The binder, a helical miniprotein of 94 residues, covered a surface of D-xylose 1-dehydrogenase where a largely nonpolar helical patch adjoined several loops with exposed backbone and polar side chains. All structures and binding effects described here were predicted by computation, and none was measured.

Target sequence: MTRRLEGRVALISGTGGGQGRAAALRFVVDGAIVVGCDVNAEADAETARLVAEAGGQMTTMVCDLGDPDGARSWIDRAIIDHGRIDVLYNNASSAKFGSIAELSVEDWRFTIRNELDLVFLTTKFAWPYLAKQGGSIINVASTAGWQGSRGNGTIAHNATKGGVVAMTRQMALEGAPLGIRANSISPGFVITPGTRAFVDNPAVRAQLTANIPLGRPGEPEDIVGMAAFLASDEAAFITGADIIIDGGTTAC

Starting binder sequence: SEEKALKVLRQIGYYLSMYFGVKPTENVLDDVFENPEDFKGIKLVLDVLLELGDIDEFKELVREVMGGGASDEEVKEVAKEIKELYKEKKEKHQ

Computed backbone of the complex, before any changes:
């Protein structure tokens, strides 16, 4: 077992399920202390239970990271409990969709707030603590930041995830003299608890994977191993990068 | 309410359209029956919904679309209403 993150304090947002839960578990296996948060307290408590079963340490907090007070309180809790921040993993995300003609201004603003604003806010409040000894920022973007979608109204999601990729470059430049690295991951289609039963249907799977060269949908585990690597000293010369993990979807 | 269920279904349709690479739709229930070739993947997912004996997986999809702040009771009610609306629409087209 490689404990590449031994003793590191890792803040991971959106730990109530999906990729955030997988990240919390992977980081704990690598030796990190995880400070999680989610708007869903029950789901995040389940993640904490799973982390404890694996012999790890995790704290949870219910907070709305799109609110400056919520983002600040999450950072403050980590400092109260652990005195430092080594990794900031901006994973939490929520979007609304609609065609350009039909997407409401409210749904646009919802998506900006819950996919873009929170990345800035958590980073802003964590920055002084990351700057003390250096650290690693990992931002979850999307293939939507790189290409549009023929099949849905994604304009707000395209804007936010493209913005995350761009912001990551600036974080890397400002962070470099402080020993802070910043990188983003752009997942393609990754199975969620809500989609698993449908993706297990062979006809549904065939349609969903028709444009994925590796011939299968992604799993949360396909993403979080790269996140752990980017958080570790093995990635010491990697900053300002976006790593597309999409089974080849955007290569063709 | 029916209005809320249709709004959530519209969001599910957009979410699924992202991965199926099909036309966007504001009117999922109408389009899957009136334009089935254009919305084949979405219709297939809805047909699978009718085959599921337990709606727990569909509840999770509804929760994902509504956001994490929705109560379990609210998510369950919306999921049940969507399933009933699709069932009724399908029966009218058979």

Binder helix 1 lay across the target loops around F97 and N152 and reached target L208. Helix 3 covered target F198 and V204, while helix 4 ran past target T192, G194 and K96. Each variant was made from, and compared with, the parent sequence, meaning the best design up to that point.

H93R replaced a histidine in binder helix 5 that had no persistent contact with the target. The variant was predicted to keep roughly the affinity of the parent sequence. Arginine found no partner either, consistent with a position outside the interface. Binder E64 stopped resting against target T192, at no apparent cost.

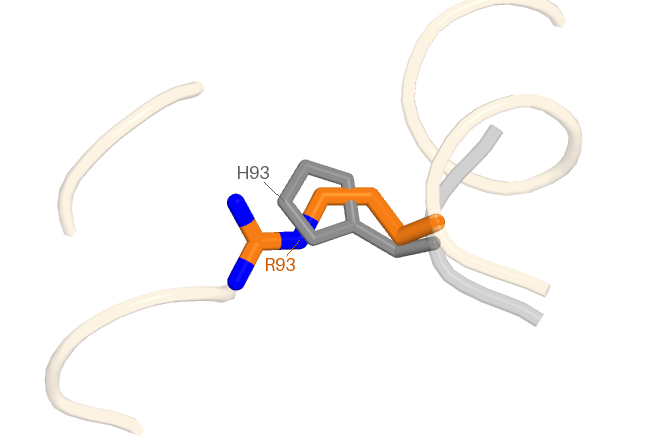
Close-up of H93R, with the old side chain in gray and the new in orange; target residues, otherwise blue, are too distant to be drawn. Here and below, any dashes link polar atoms that lie close in one sampled model; some don't hold up in repeat predictions, and the text doesn't count them.

G69K placed lysine in a binder loop where glycine had only grazed target V39. The mutation was computed to be about neutral for binding. Lysine formed a salt bridge with target D64 but also approached the positively charged target R113, so attraction and repulsion may have offset each other.

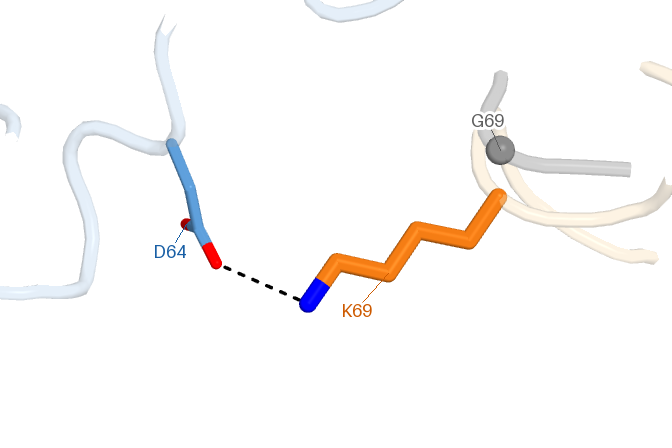
G69K shown with target D64.

M18V shortened a helix 1 side chain that lay against target F97 and T154. With M18V, the modelled hold of the binder on the target was essentially unchanged. The branched valine gave up both contacts and met target N152 instead, apparently an even exchange.

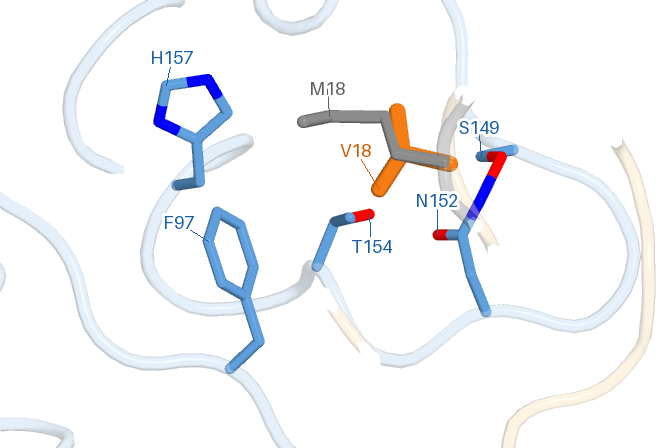
M18V among target F97, S149, N152, T154 and H157.

Y14F removed the hydroxyl from a helix 1 tyrosine that contacted target F97, G98 and G153 and hydrogen-bonded to the backbone of target S99. In the prediction, the variant looked like neither a better nor a worse binder than the parent sequence. Phenylalanine kept the ring contacts without the hydrogen bond. That bond probably contributed little overall, as is common when a polar group must give up water to form one.

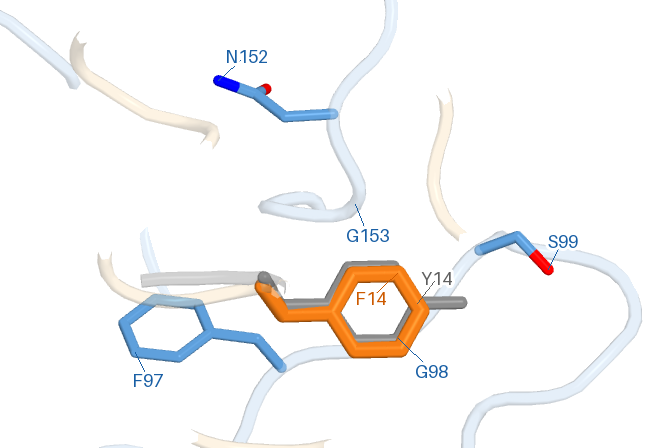
Y14F beside target F97, G98, S99, N152 and G153.

G21Y introduced a large ring in the loop after binder helix 1, where glycine had brushed target R150. According to the structural model, G21Y left binding largely unaffected. Tyrosine made only glancing contact with target G151, suggesting that little of its added surface was buried. Elsewhere, binder Y14 gained a hydrogen bond to target E102 as binder E26 lost contact with it, and binder L61 reached target F198.

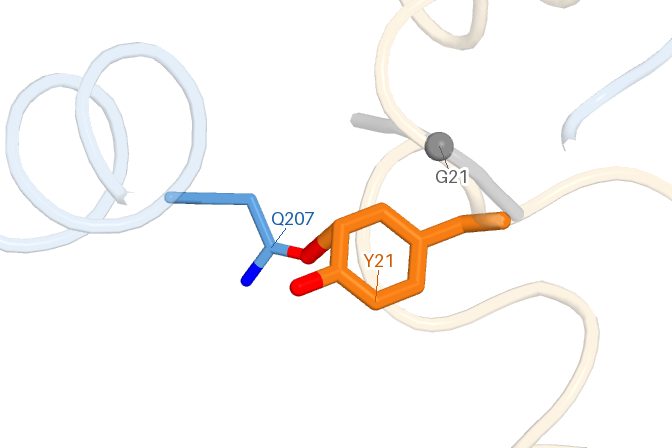
G21Y with target Q207, the old binder superimposed on the new pose.

Y14H put a smaller, more polar ring in place of the tyrosine that lay against target F97, G98 and G153 and bonded to the S99 backbone. The variant was predicted to gain affinity for the target, and it became the parent sequence. Histidine stayed against F97 and G98 and made a backbone hydrogen bond with target N152. Binder R10 formed a salt bridge with target E102, and binder L16 and L49 closed onto target F198, while binder P24, E26 and L52 lost contacts. Because removing the hydroxyl in Y14F had made little difference, the benefit plausibly came from the size or polarity of histidine, which may have let the binder settle differently against both N152 and F198.

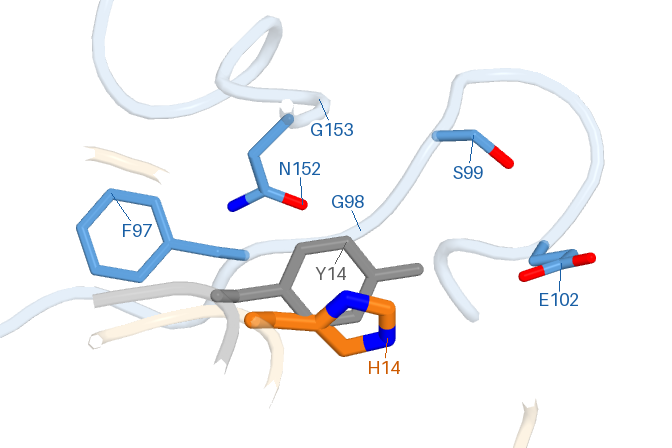
Y14H among target F97, G98, S99, E102, N152 and G153.

M66R, made in the parent sequence now carrying H14, altered a helix 4 methionine that shared a backbone hydrogen bond with target K96. The mutation was computed to be unfavorable for binding. The bond survived, but binder R10 lost its salt bridge to target E102 and binder Y19 left target L208. A positive charge may have been poorly accommodated near a lysine, although the contacts showed no direct repulsion.

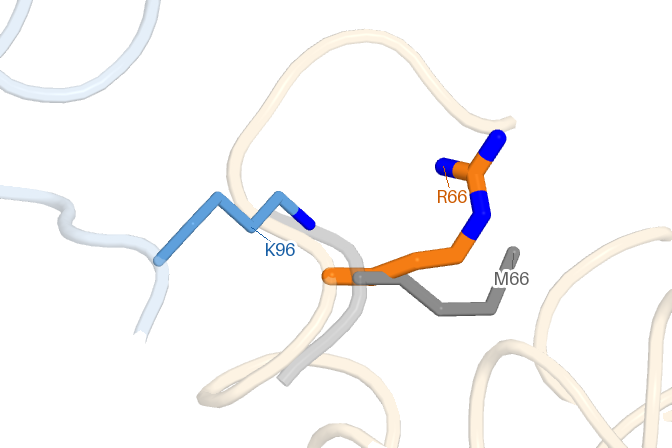
M66R shown with target K96.

F20T replaced a helix 1 phenylalanine that rested on target Q207 and L208. With F20T, the predicted hold of the binder on the target loosened. Threonine scarcely reached either residue, and the salt bridge from binder R10 was again absent. A short, polar side chain was probably unable to cover the nonpolar surface that the ring had shielded.

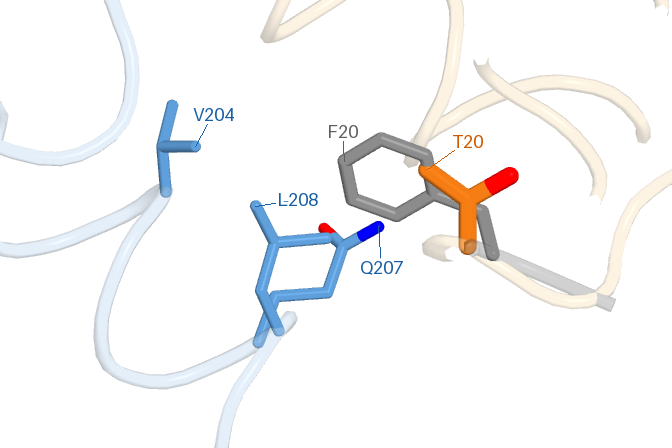
F20T beside target V204, Q207 and L208.

P24I exchanged a proline in the loop after binder helix 1, by then only lightly touching target N152, for isoleucine. As modelled, the variant looked like a better binder than the parent sequence, and P24I was carried forward with Y14H. I24 made a backbone hydrogen bond with target N152, and binder H14 drew against target N152 and G153. Proline lacks an amide hydrogen and restricts the main chain, so its removal may have allowed this closer pairing. The improvement came despite the loss of the R10 salt bridge and of packing between binder E64 and target G194, suggesting that the bridge was dispensable.

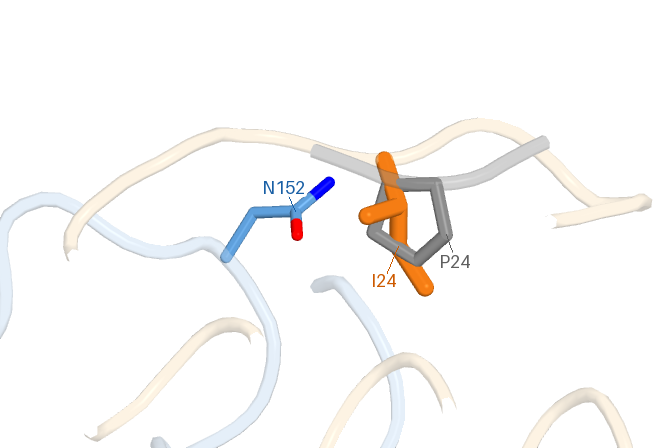
P24I shown with target N152.

G21N added an amide side chain to the same binder loop, at the glycine that skimmed target R150 and G151. According to the structural model, G21N greatly decreased binding. Asparagine found no lasting partner. Binder K23 and I24 lost their interactions with target N152 and binder Y15 left target T195, while binder S17 gained a backbone hydrogen bond with target S149 and binder E64 leaned on target T192. The loop had probably been displaced from N152. Since tyrosine had been tolerated here earlier, any need for glycine may have arisen only with H14 and I24, or the penalty may have been specific to asparagine.

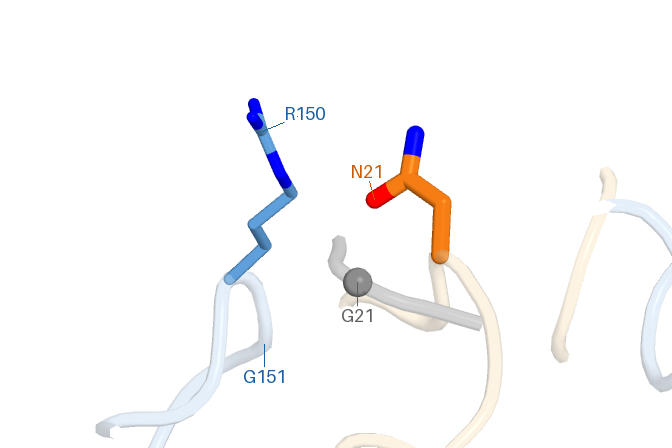
G21N beside target R150 and G151.

E57L made a helix 4 position nonpolar where glutamate had contacted target A197. The variant was expected to keep about the affinity of the parent sequence. Leucine touched the same alanine, implying that this contact did not depend on charge. Binder H14 and S17 gained hydrogen bonds to target N152, binder V48 left target F198, and binder D72 moved away from the like-charged target E42, with no clear net effect.

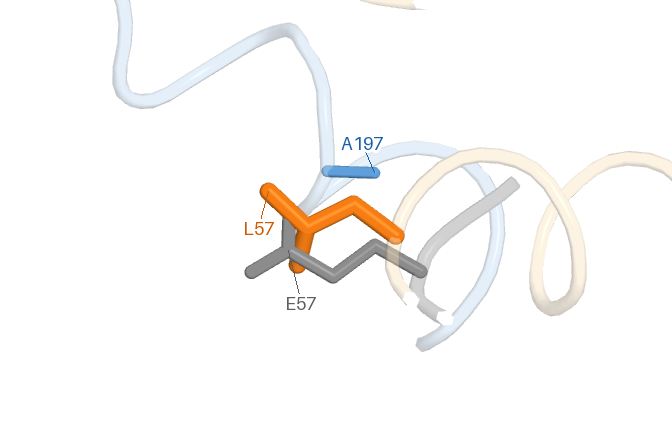
E57L shown with target A197.

L49T put a smaller, partly polar residue in place of a helix 3 leucine lying on target F198. The mutation was predicted to be roughly neutral for binding. Threonine still reached the ring, which may explain the tolerance. Binder R10 regained its salt bridge and binder H14 and S17 added hydrogen bonds to the target backbone, while helix 1 lost some packing against target F97 and G153.

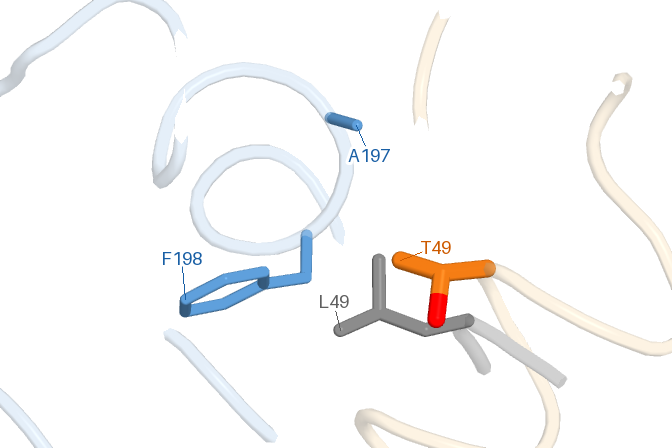
L49T beside target A197 and F198.

E60D removed a methylene from a helix 4 glutamate in marginal contact with target P193 and G194. With E60D, the computed hold of the binder on the target loosened sharply. Aspartate settled against P193, but binder Y15 left target T195, binder K23 and I24 lost their interactions with target N152, and binder S17 bonded to target S149. The same pattern had accompanied G21N, pointing to a shared, less favorable seating of helix 1 and its loop. The local contacts did not explain why so conservative a mutation should cause it.

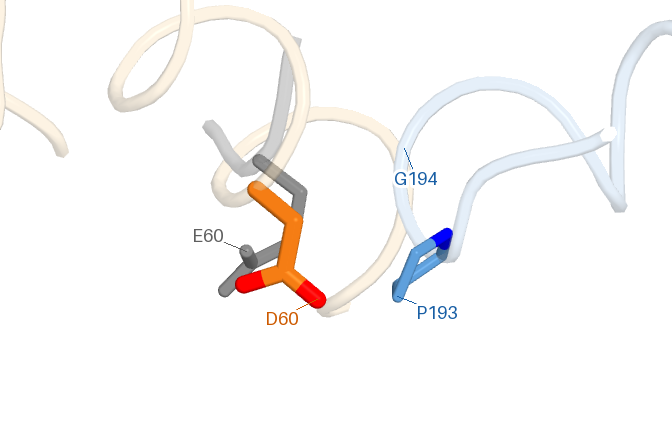
E60D beside target P193 and G194.

L61M substituted the longer, more flexible methionine for a helix 4 leucine that sat over target G194. In the model, the variant looked neither stronger nor weaker as a binder than the parent sequence. Methionine kept that contact and extended to target F198, and binder E64 also came to rest on G194. Either nonpolar side chain seemed adequate, with the extra contact perhaps offset by the cost of ordering methionine.

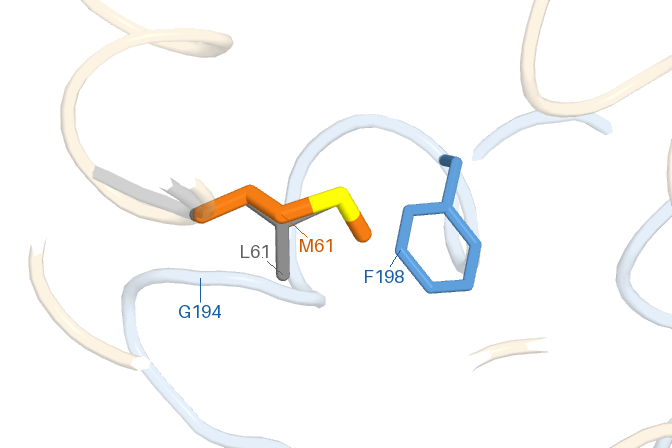
L61M shown with target G194 and F198.

R63H replaced a helix 4 arginine that only just reached target N40. According to the structural model, R63H left binding about where it was. Histidine was equally peripheral, which probably made the identity of this side chain unimportant. Binder S17 gained hydrogen bonds to target N152 and binder E60 met target P193, while binder M66 lost its backbone bond with target K96.

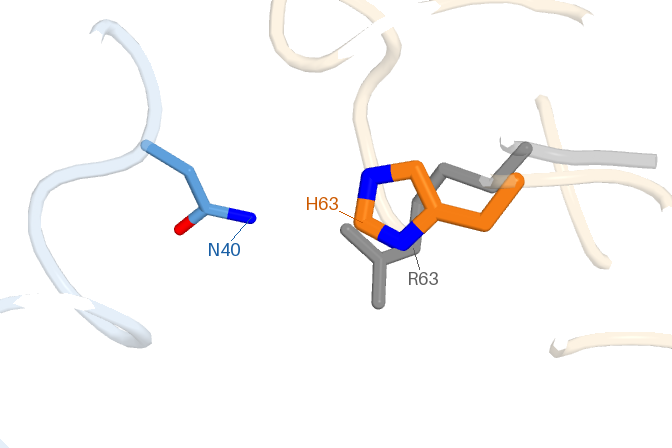
R63H shown with target N40.

V48A trimmed a helix 3 valine nestled against target F198 and N201. The variant was predicted to lose affinity for the target. Alanine still touched both residues, but binder L44 shifted from target V204 to Q207 and binder Y15 left target T195. The smaller side chain probably filled the space less well and let the helices slip, and a new hydrogen bond from binder E51 to target N201 did not make up the difference.

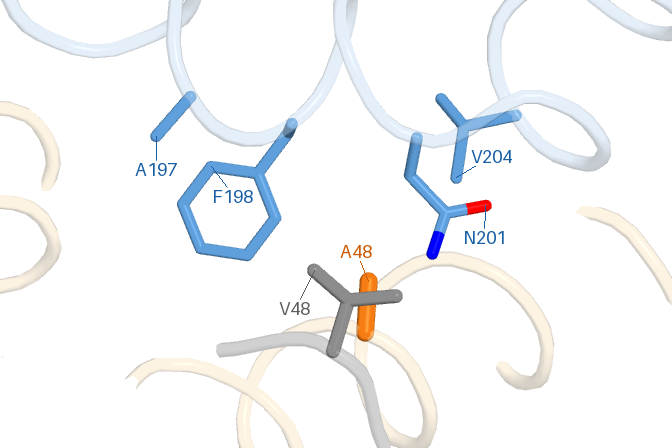
V48A among target A197, F198, N201 and V204.

E57D shortened the helix 4 glutamate beside target A197 while preserving its charge. The mutation was computed to be close to neutral for binding. Aspartate kept the contact, as leucine had, suggesting a permissive position. Binder S17 gained hydrogen bonds to target N152 as binder K23 withdrew from it, and binder E64 moved against target G194.

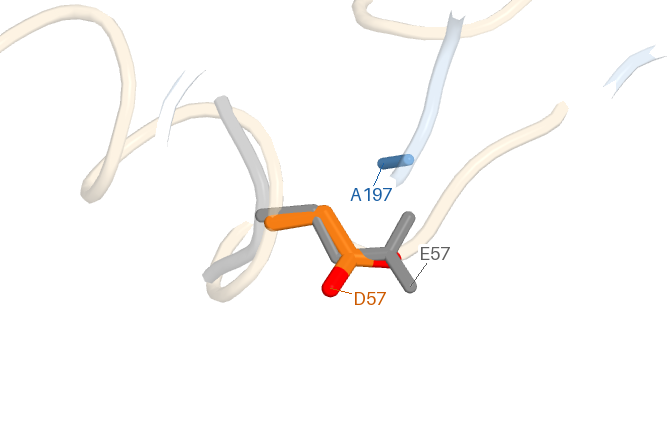
E57D shown with target A197.

The best design overall carried Y14H and P24I. It was predicted to bind far better than the starting design, and its interface was modelled with confidence.

Final binder sequence: SEEKALKVLRQIGHYLSMYFGVKITENVLDDVFENPEDFKGIKLVLDVLLELGDIDEFKELVREVMGGGASDEEVKEVAKEIKELYKEKKEKHQ

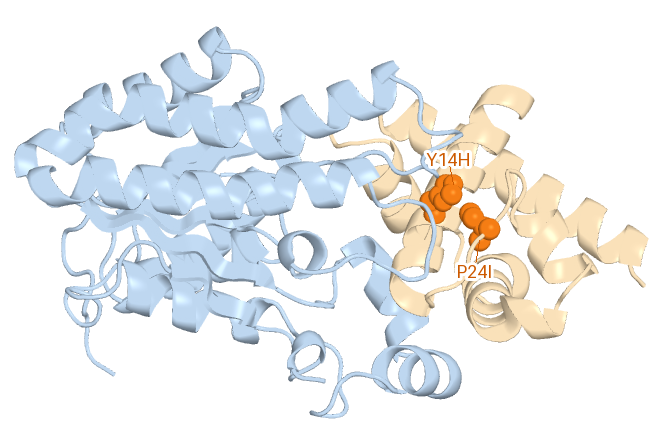
The final complex, with the target in pale blue, the binder in pale orange and the mutated side chains H14 and I24 as orange spheres.

Taken together, the predictions favored a binder that paired closely with the target loop at N152 while covering the neighboring nonpolar surface. At binder position 14 they preferred histidine, a compact ring able to lie against target F97 and hydrogen-bond to N152, over tyrosine or phenylalanine. At position 24 they preferred isoleucine, with its backbone bond to N152, over proline. Nonpolar coverage was better served by a large side chain such as binder F20 against target L208, and by valine rather than alanine at position 48, within a group of binder residues (L16, V45, V48 and L49) around target F198. Hydrogen bonds from binder Q11, E64, V65 and M66 completed the interface, although their individual contributions were not isolated.

Binder positions 18, 49, 57, 61, 63, 69 and 93 tolerated the substitutions tried, and added contacts alone did not ensure a predicted gain. The predictions disfavored threonine at 20, alanine at 48, arginine at 66 and, most strongly, asparagine at 21 and aspartate at 60. They argued above all for avoiding mutations, however conservative, that drew binder Y15 away from target T195 and the binder loop at K23 and I24 away from target N152.